# Antibody Fv variants against Migration and invasion enhancer 1

The target is Migration and invasion enhancer 1, a small tetrapod protein associated with tumor cell migration. The site combines a loop near its N-terminus with a helix end and the following loop near its C-terminus, bordered by short strands.

Target sequence: MSGEPGPTSEAPPPGEIEPGSGVRIVVEYCEPCGFEATYLELASAVKEQYPGIEIESRLGGTGAFEIEINGQLVFSKLENGGFPYEKDLIEAIRRASNGEPLEKITNSRPPCVIL

The binder is an antibody Fv with a heavy chain (HC) and a light chain (LC).

Starting sequences: VH: EVQLVESGGGLVQPGGSLRLSCAASGFTFSRYNMNWVRQAPGKGLEWVGEIKSKIHDGTTHYAESVKGRFTISRDDSKNSLYLQMNSLKTEDTAVYYCARTILYRSGSSPPLRALHPWGQGTTVTVSS VL: DIVMTQTPLSLSVTPGQPASISCKSSQSLVDSAGGNYLNWVLQKPGQSPQRLIYEASTRFSGVPDRFSGSGSGTDFTLKISRVEAEDVGVYYCMQGYGRFTFGQGTKLEIK

The predicted pose of the binder on its target:
């Protein structure tokens, strides 16, 4: 016997989210620059720490390696000149997942030198 | 129904120790950051400390007024939060609440945190 | 720690009249994403605190629309458009930017 509940079972409260959800990462990078390997290593480290996290890439302009968390830019190679440390990105994700302030990553590792 | 119930309050002399418990039900306790907040008689609310969820290795943080004297722990298998209070002072006299950190989003912004629910509180009196 | 300062500390309001509570923080509560880490909490007589507003202006589910919040950065306001008897209690602003801290509270009474 199934009765439909009335309108008293209104839509879920707006905005309350399950812990560990609600973090989405987009890495915009220059594929012709050869940054795919860097992206894949970074994404692998993130997924190991946060299984099931939404992380994806998109094509970026020349020299780009730009990271957004939930649409907010948190790292920019174009501004900083290097690549992000994995530990700093993982800390940014930890802060976002806990509802703590989202701050830009300003530390960067120098570009790799090929002799 | 989401509930938090504190226990273990009582009368203790200065320099003494006391352990508070908070029993959680109605939610997956291990996924949530948890807090202790206290309220001295006739005074406002004061955050005591937090313990992070299991995914963040249960990292703890404390208000300066209790650091080194109070220890927060959790037992996820028992859905329980604890506050060990050592070297108690008369200014630690308060009602102690446990409270759950929730995440809340407005529009497309990143999640922001709030406290819900709060337990009923347990009273600690530190007196000669 | 971020210091939260509320004014007034006590209000006595005729039923049906508005009330306004100010909260100021010692530093900005806005992160780089533009989020305001300011909550309002109500403690009714003999009860535990309960949530009212998050992100300065957004009501939690079940909070009457006579409650409204405003402000950004360091200056915040809670308004009750028409005070009712059930609104009696102590109102706290609470910041979630750093370690949680609370204002001193504003006691609202009906006269």
């Amino acid at each position: 016997m199934s009765g439909e509940p009335g309108p008293t079972s209104e839509a879920p409260p707006p905005g309350e989210i399950e812990p560990g959800s609600g973090v989405r990462i987009v890495v915009e990078y220059c594929e012709p620059c050869g940054f795919e390997a860097t992206y894949l290593e970074l994404a692998s480290a993130v997924k190991e720490q946060y299984p099931g996290i939404e992380i994806e890439s998109r094509l970026g302009g020349t020299g780009a390696f730009e990271i957004e968390i939930n649409g907010q830019l948190v790292f920019s190679k174009l501004e900083n000149g290097g690549f992000p440390y994995e530990k700093d990105l993982i800390e940014a994700i930890r802060r976002a997942s806990n509802g703590e302030p989202l701050e830009k990553i300003t530390n960067s590792r120098p570009p790799c030198v090929i002799l | 129904e989401v509930q938090l119930v504190e226990s273990g309050g009582g009368l203790v002399q200065p320099g003494g120790s006391l352990r508070l418990s908070c029993a959680a039900s109605g939610f997956t306790f291990s996924r949530y950051n948890m807090n202790w907040v206290r309220q001295a008689p006739g005074k406002g609310l004061e955050w005591v400390g937090e313990i992070k969820s299991k995914i963040h290795d249960g990292t703890t943080h404390y208000a300066e007024s209790v650091k080194g004297r109070f220890t927060i722990s959790r037992d996820d298998s028992k859905n329980s939060l604890y506050l060990q209070m050592n070297s108690l002072k008369t200014e630690d006299t308060a009602v102690y609440y446990c409270a759950r950190t929730i995440l809340y989003r407005s529009g497309s912004s990143p999640p922001l945190r709030a406290l819900h629910p709060w337990g009923q509180g347990t009273t600690v009196t530190v007196s000669s | 720690d971020i210091v939260m300062t509320q004014t007034p500390l006590s209000l006595s309001v005729t039923p049906g009249q508005p009330a306004s509570i100010s909260c100021k923080s010692s530093q900005s509560l806005v992160d780089s994403a533009g989020g305001n880490y300011l909550n309002w909490v109500l403690q009714k007589p003999g009860q535990s605190p309960q949530r009212l507003i998050y992100e300065a202006s957004t009501r939690f589910s079940g909070v009457p629309d006579r409650f409204s919040g405003s402000g950004s950065g360091t200056d915040f306001t809670l308004k009750i458009s028409r005070v009712e008897a059930e609104d009696v209690g102590v109102y706290y602003c609470m910041q979630g930017y750093g370690r949680f801290t609370f204002g001193q509270g504003t006691k609202l009474e009906i006269k």

Numbering runs sequentially along each chain, and binder residues carry an HC or LC label. The structures and binding effects described here are computed predictions, and none has been measured. Each step makes one swap in the parent sequence, meaning the best design up to that point.

## Step 1: methionine in place of HC Leu103

With methionine in place of HC Leu103, the design ranks worse, and the parent sequence stands. The leucine, in CDR-H3, pairs its backbone with that of target Ile17 and rests against target Asn98. The variant cannot be placed on the target reliably, so its contacts are unknown. A flexible methionine may brace this loop less well than a branched leucine.

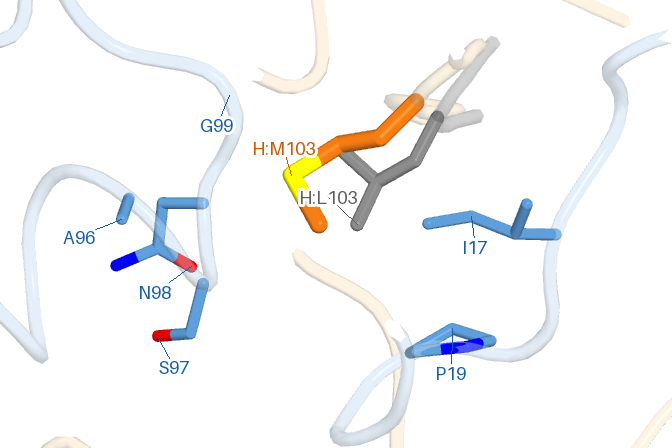
Methionine (orange) in place of HC Leu103 (gray), overlaid on the parent's pose, with target residues including Ile17, Pro19 and Asn98 in blue. In every panel, a dashed line is a polar contact in that particular model; the text follows the consensus of the predictions, so the two can differ.

## Step 2: leucine in place of LC Ser32

Leucine in place of LC Ser32 makes the Fv more likely to bind, by the model, and is carried forward. In CDR-L1, the serine hydrogen-bonds to the backbone of target Leu102. Leucine makes that link through its own backbone and also lies against target Gln72, Val74, Leu102, Glu103 and Lys104. The gain probably comes from covering a partly nonpolar patch that serine is too small to fill.

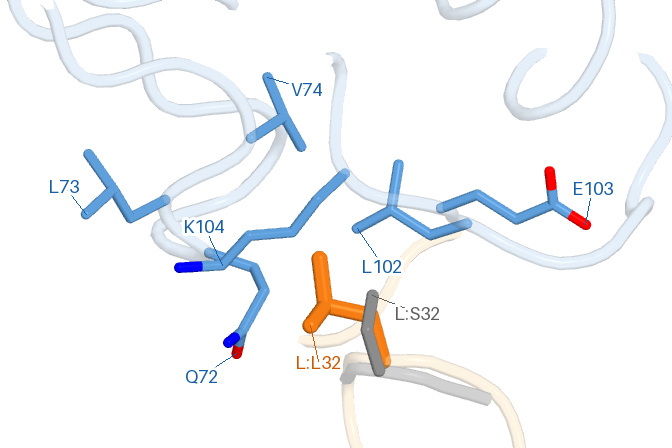
Leucine in place of LC Ser32, with target Gln72, Val74, Leu102 and Lys104.

## Step 3: aspartate in place of HC Ser108

Aspartate in place of HC Ser108 ranks about the same and is not kept. Either residue at this CDR-H3 position only grazes target Asn70, so the added charge seems to have little to act on. Elsewhere, HC Lys52 loses its contact with target Asn98 at no evident cost.

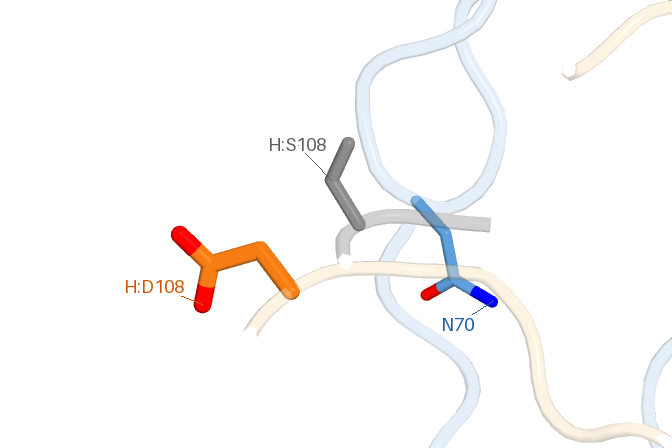
Aspartate in place of HC Ser108, beside target Asn70.

## Step 4: asparagine in place of HC His56

Putting asparagine in place of HC His56 leaves the ranking essentially unchanged, and histidine stays. Both residues touch target Asn98 from CDR-H2 and hydrogen-bond to it, which suggests that an amide can stand in for the ring. The variant also loses the contact of HC Lys52 with target Asn98 and the salt bridge from HC Arg113 to target Glu100.

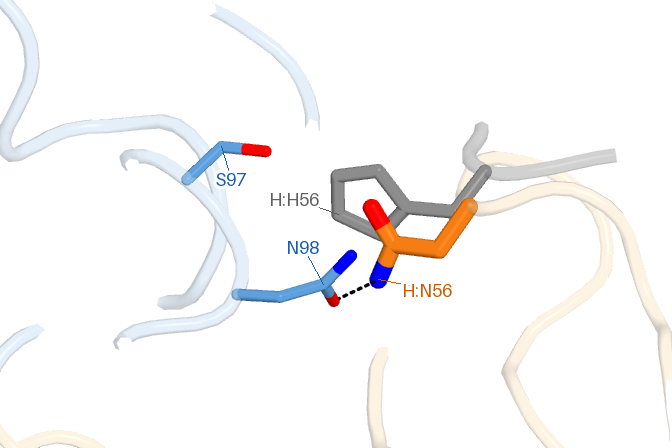
Asparagine in place of HC His56, with target Ser97 and Asn98.

## Step 5: arginine in place of HC Tyr104

Arginine in place of HC Tyr104 ranks worse and is dropped. The CDR-H3 tyrosine lies along target Gly15 and Glu16, whereas arginine meets target Ile17 and the Fv shifts. HC Arg105 loses its backbone hydrogen bond to target Gly15, HC Pro111 leaves target Ile17, and HC Arg113 leaves target Gly99. New contacts, from HC Leu103 to target Gly99 and from LC Tyr97 to target Glu103, apparently do not make up the difference.

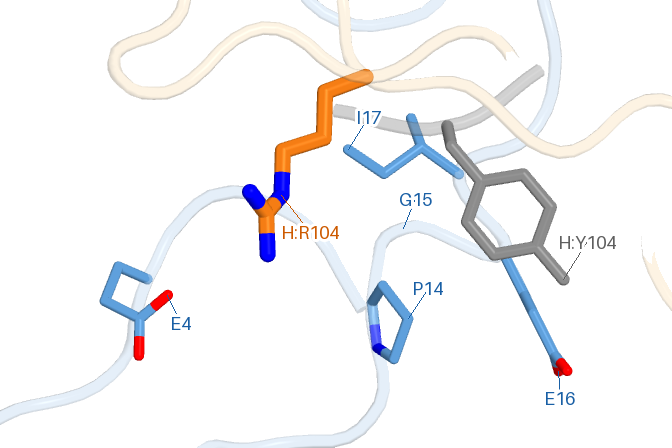
Arginine in place of HC Tyr104, with target Pro14, Gly15, Glu16 and Ile17.

## Step 6: glutamate in place of HC Lys52

The design with glutamate in place of HC Lys52 ranks better and becomes the parent sequence. This CDR-H2 position sits between opposite charges. Lysine forms a salt bridge with target Glu100 and touches target Asn98, but lies close to the positive target Arg94.

Glutamate reverses the arrangement, pairing with Arg94 and hydrogen-bonding to Asn98 while sitting near Glu100. HC His56 also gains a hydrogen bond to target Tyr50 and gives up its packing against target Asn98. Since each option leaves a like charge nearby, Arg94 appears to be the more useful partner here, perhaps helped by the new hydrogen bonds.

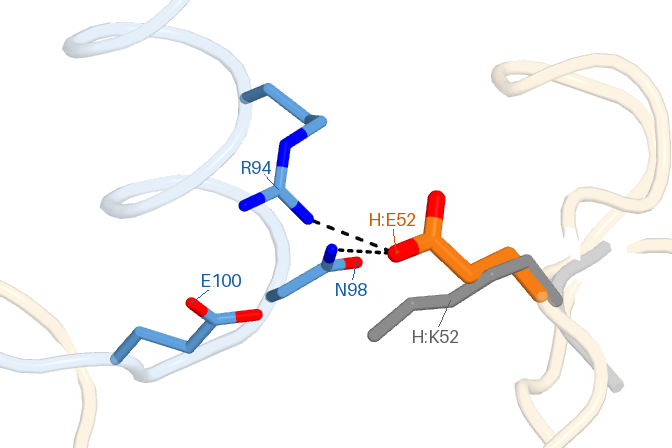
Glutamate in place of HC Lys52, with target Arg94, Asn98 and Glu100.

## Step 7: valine in place of LC Tyr97

Valine in place of LC Tyr97 leaves the Fv far less likely to bind, by the model, so tyrosine is retained. Both residues contact target Pro101 from CDR-L3, but with valine, LC Asp31 loses its hydrogen bond to the backbone of target Leu102. Aromatic rings stack well on proline, and a short aliphatic group may hold this target loop less securely.

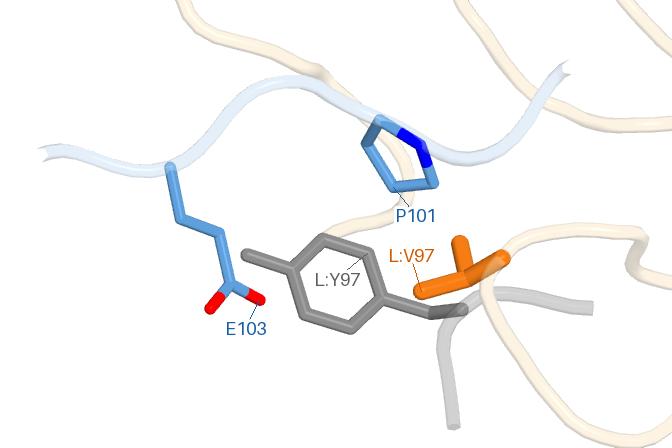
Valine in place of LC Tyr97, with target Pro101 and Glu103.

## Step 8: leucine in place of LC Tyr97

Leucine in place of LC Tyr97 ranks far worse too and is set aside. It reaches target Pro101, yet the same bond between LC Asp31 and target Leu102 disappears. A larger aliphatic group brings no rescue, which points to a need for tyrosine's flat ring, its length or its hydroxyl.

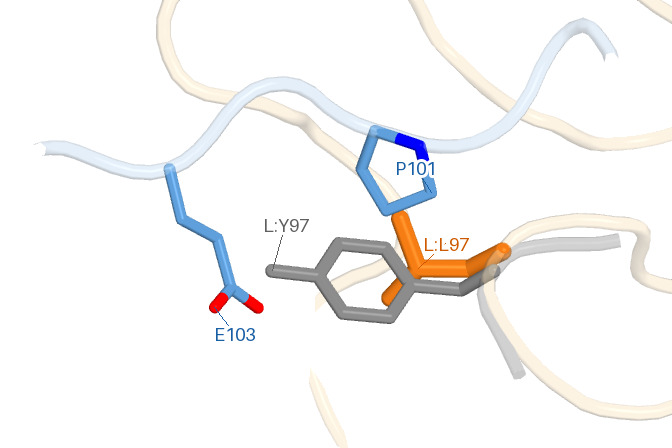
Leucine in place of LC Tyr97, with target Pro101 and Glu103.

## Step 9: alanine in place of HC Ile102

With alanine in place of HC Ile102, the design ranks better, and the swap joins the parent sequence. Isoleucine in CDR-H3 presses against target Glu16, which alanine hardly reaches. LC Leu32 meanwhile gains contact with target Val74 and loses it with target Glu103. Removing nonpolar bulk beside a carboxylate may ease crowding or leave it better solvated, though the contacts alone do not explain the gain.

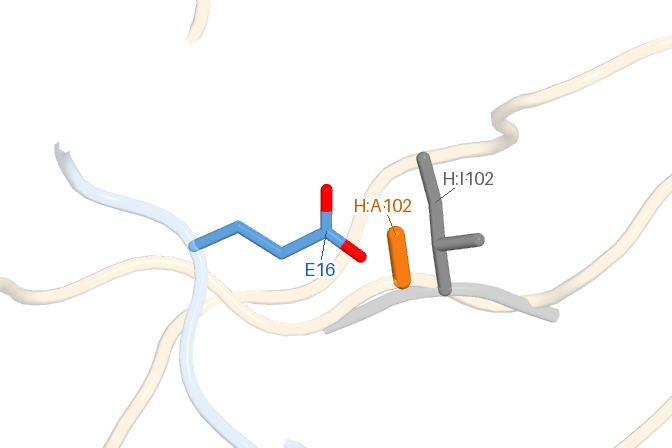
Alanine in place of HC Ile102, beside target Glu16.

## Step 10: glutamine in place of HC Arg105

Glutamine in place of HC Arg105 is about as likely to bind, by the model, and is not adopted. It preserves the backbone hydrogen bond from CDR-H3 to target Gly15 and the contact with target Ile17. It also settles against Gly15, while LC Leu32 loses touch with target Val74. The backbone seems to matter more here than the positive charge.

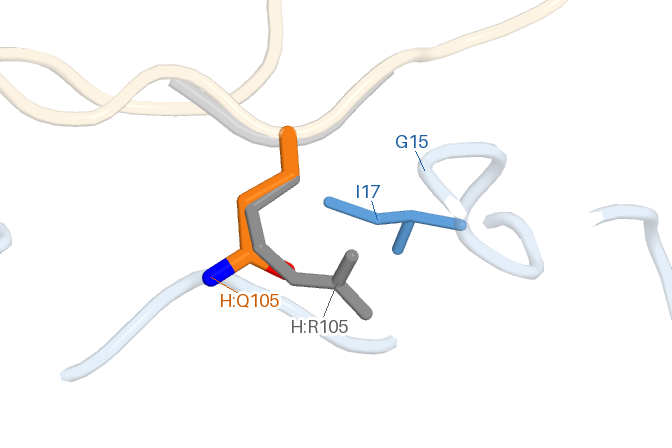
Glutamine in place of HC Arg105, with target Gly15 and Ile17.

## Step 11: tyrosine in place of HC Arg113

Tyrosine in place of HC Arg113 ranks far worse, leaving the parent sequence as it is. Both side chains lie against target Gly99 and Glu100 from CDR-H3, but only arginine forms a salt bridge with Glu100. That charge may be especially useful now that HC Glu52 also sits near this acidic residue.

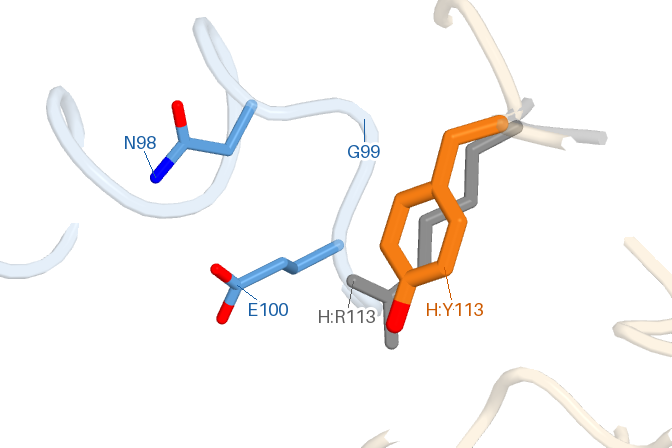
Tyrosine in place of HC Arg113, with target Asn98, Gly99 and Glu100.

## Step 12: arginine in place of HC Tyr104, in the current parent sequence

Arginine in place of HC Tyr104, now alongside HC Glu52 and HC Ala102, ranks far worse and is discarded. Tyrosine's contact with target Glu16 gives way to one with target Gly15 and a hydrogen bond to the backbone of target Pro14. The Fv moves again, gaining contacts with target Glu18, Gly22 and Gly99 while HC Pro110 leaves target Asn70. In both backgrounds the backbone bond between HC Arg105 and target Gly15 breaks, so tyrosine probably keeps CDR-H3 aligned with this target loop.

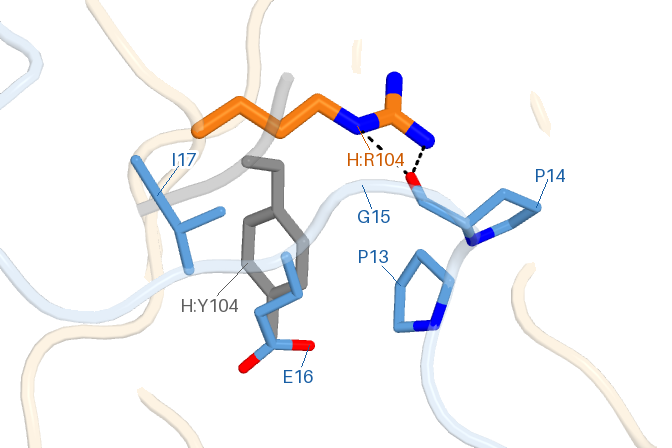
Arginine in place of HC Tyr104, with target Pro13 through Ile17.

## Step 13: threonine in place of HC Arg113

By the model, threonine in place of HC Arg113 makes the Fv less likely to bind, and arginine remains. Threonine still touches target Gly99 but loses target Glu100 altogether, and HC Ile55 and HC His56 no longer rest on target Tyr50. LC Arg99 takes up a salt bridge with Glu100, which may be why the penalty is smaller than with tyrosine.

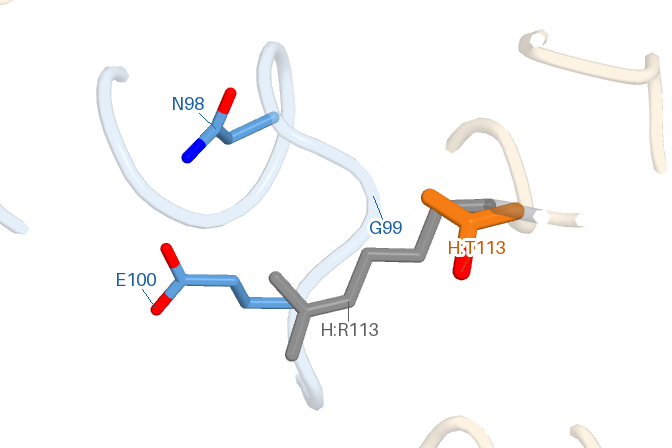
Threonine in place of HC Arg113, with target Asn98, Gly99 and Glu100.

## Step 14: isoleucine in place of LC Thr58

Isoleucine in place of LC Thr58 ranks roughly level with the parent sequence and is not carried forward. Neither residue at this CDR-L2 position makes lasting contact with the target, consistent with the neutral result.

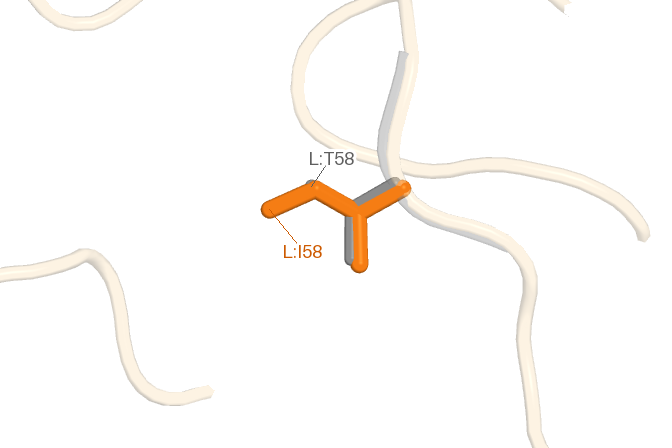
Isoleucine in place of LC Thr58, with no target residue near enough to draw.

## Step 15: asparagine in place of HC Pro111

With asparagine in place of HC Pro111, the design ranks far worse, and proline is kept. The proline fits against target Ile17 and Gly22. Asparagine retains Ile17 and adds a hydrogen bond to the backbone of target Ala96, but loses Gly22. The salt bridge from HC Arg113 to target Glu100 also goes, as does the contact of LC Leu32 with target Val74. Proline's rigid ring plausibly shapes CDR-H3 in a way that an extra hydrogen bond cannot replace.

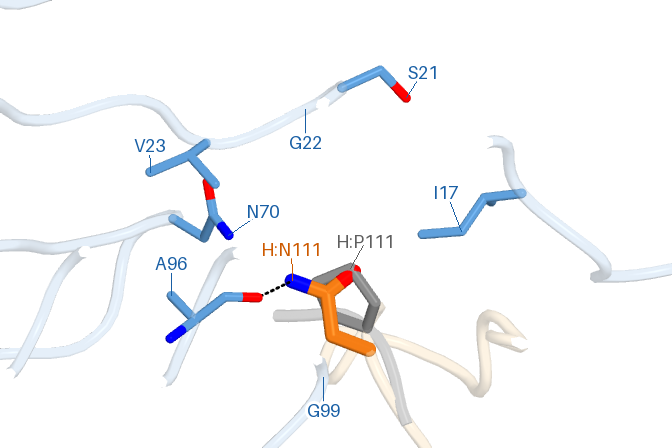
Asparagine in place of HC Pro111, with target residues including Ile17, Gly22 and Ala96.

## The final design

The best design combines leucine in place of LC Ser32, glutamate in place of HC Lys52 and alanine in place of HC Ile102. It ranks far better than the start, and its interface is predicted with confidence.

Final sequences: VH: EVQLVESGGGLVQPGGSLRLSCAASGFTFSRYNMNWVRQAPGKGLEWVGEIESKIHDGTTHYAESVKGRFTISRDDSKNSLYLQMNSLKTEDTAVYYCARTALYRSGSSPPLRALHPWGQGTTVTVSS VL: DIVMTQTPLSLSVTPGQPASISCKSSQSLVDLAGGNYLNWVLQKPGQSPQRLIYEASTRFSGVPDRFSGSGSGTDFTLKISRVEAEDVGVYYCMQGYGRFTFGQGTKLEIK

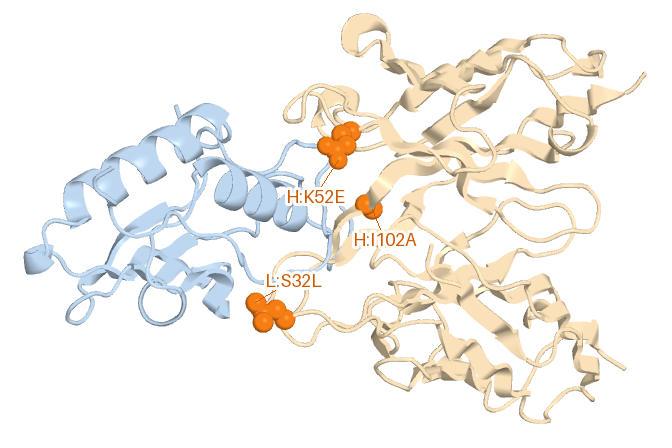
The final complex, with the target in pale blue, the binder in pale orange and the side chains that differ from the start as orange spheres.

## What this target wants from a binder

Along target Gly15 to Ile17, the predictions favor a CDR-H3 that pairs backbone to backbone through HC Leu103 and HC Arg105, supported by the rings of HC Tyr104 and HC Pro111. A small residue is preferred at HC 102, beside target Glu16.

From target Arg94 to Lys104, they favor an acidic side chain at HC 52 facing target Arg94 and an arginine at HC 113 facing target Glu100. Tyrosine suits LC 97 over target Pro101, and a nonpolar leucine suits LC 32 against target Val74 and Leu102.

The swaps tried at HC 56, HC 105, HC 108 and LC 58 make little predicted difference. Those to avoid are methionine at HC 103, arginine at HC 104, asparagine at HC 111, uncharged residues at HC 113 and aliphatic ones at LC 97. Although the site is rich in glutamate, the predictions favor matching each charge to its immediate neighbors over simply making the binder more positive.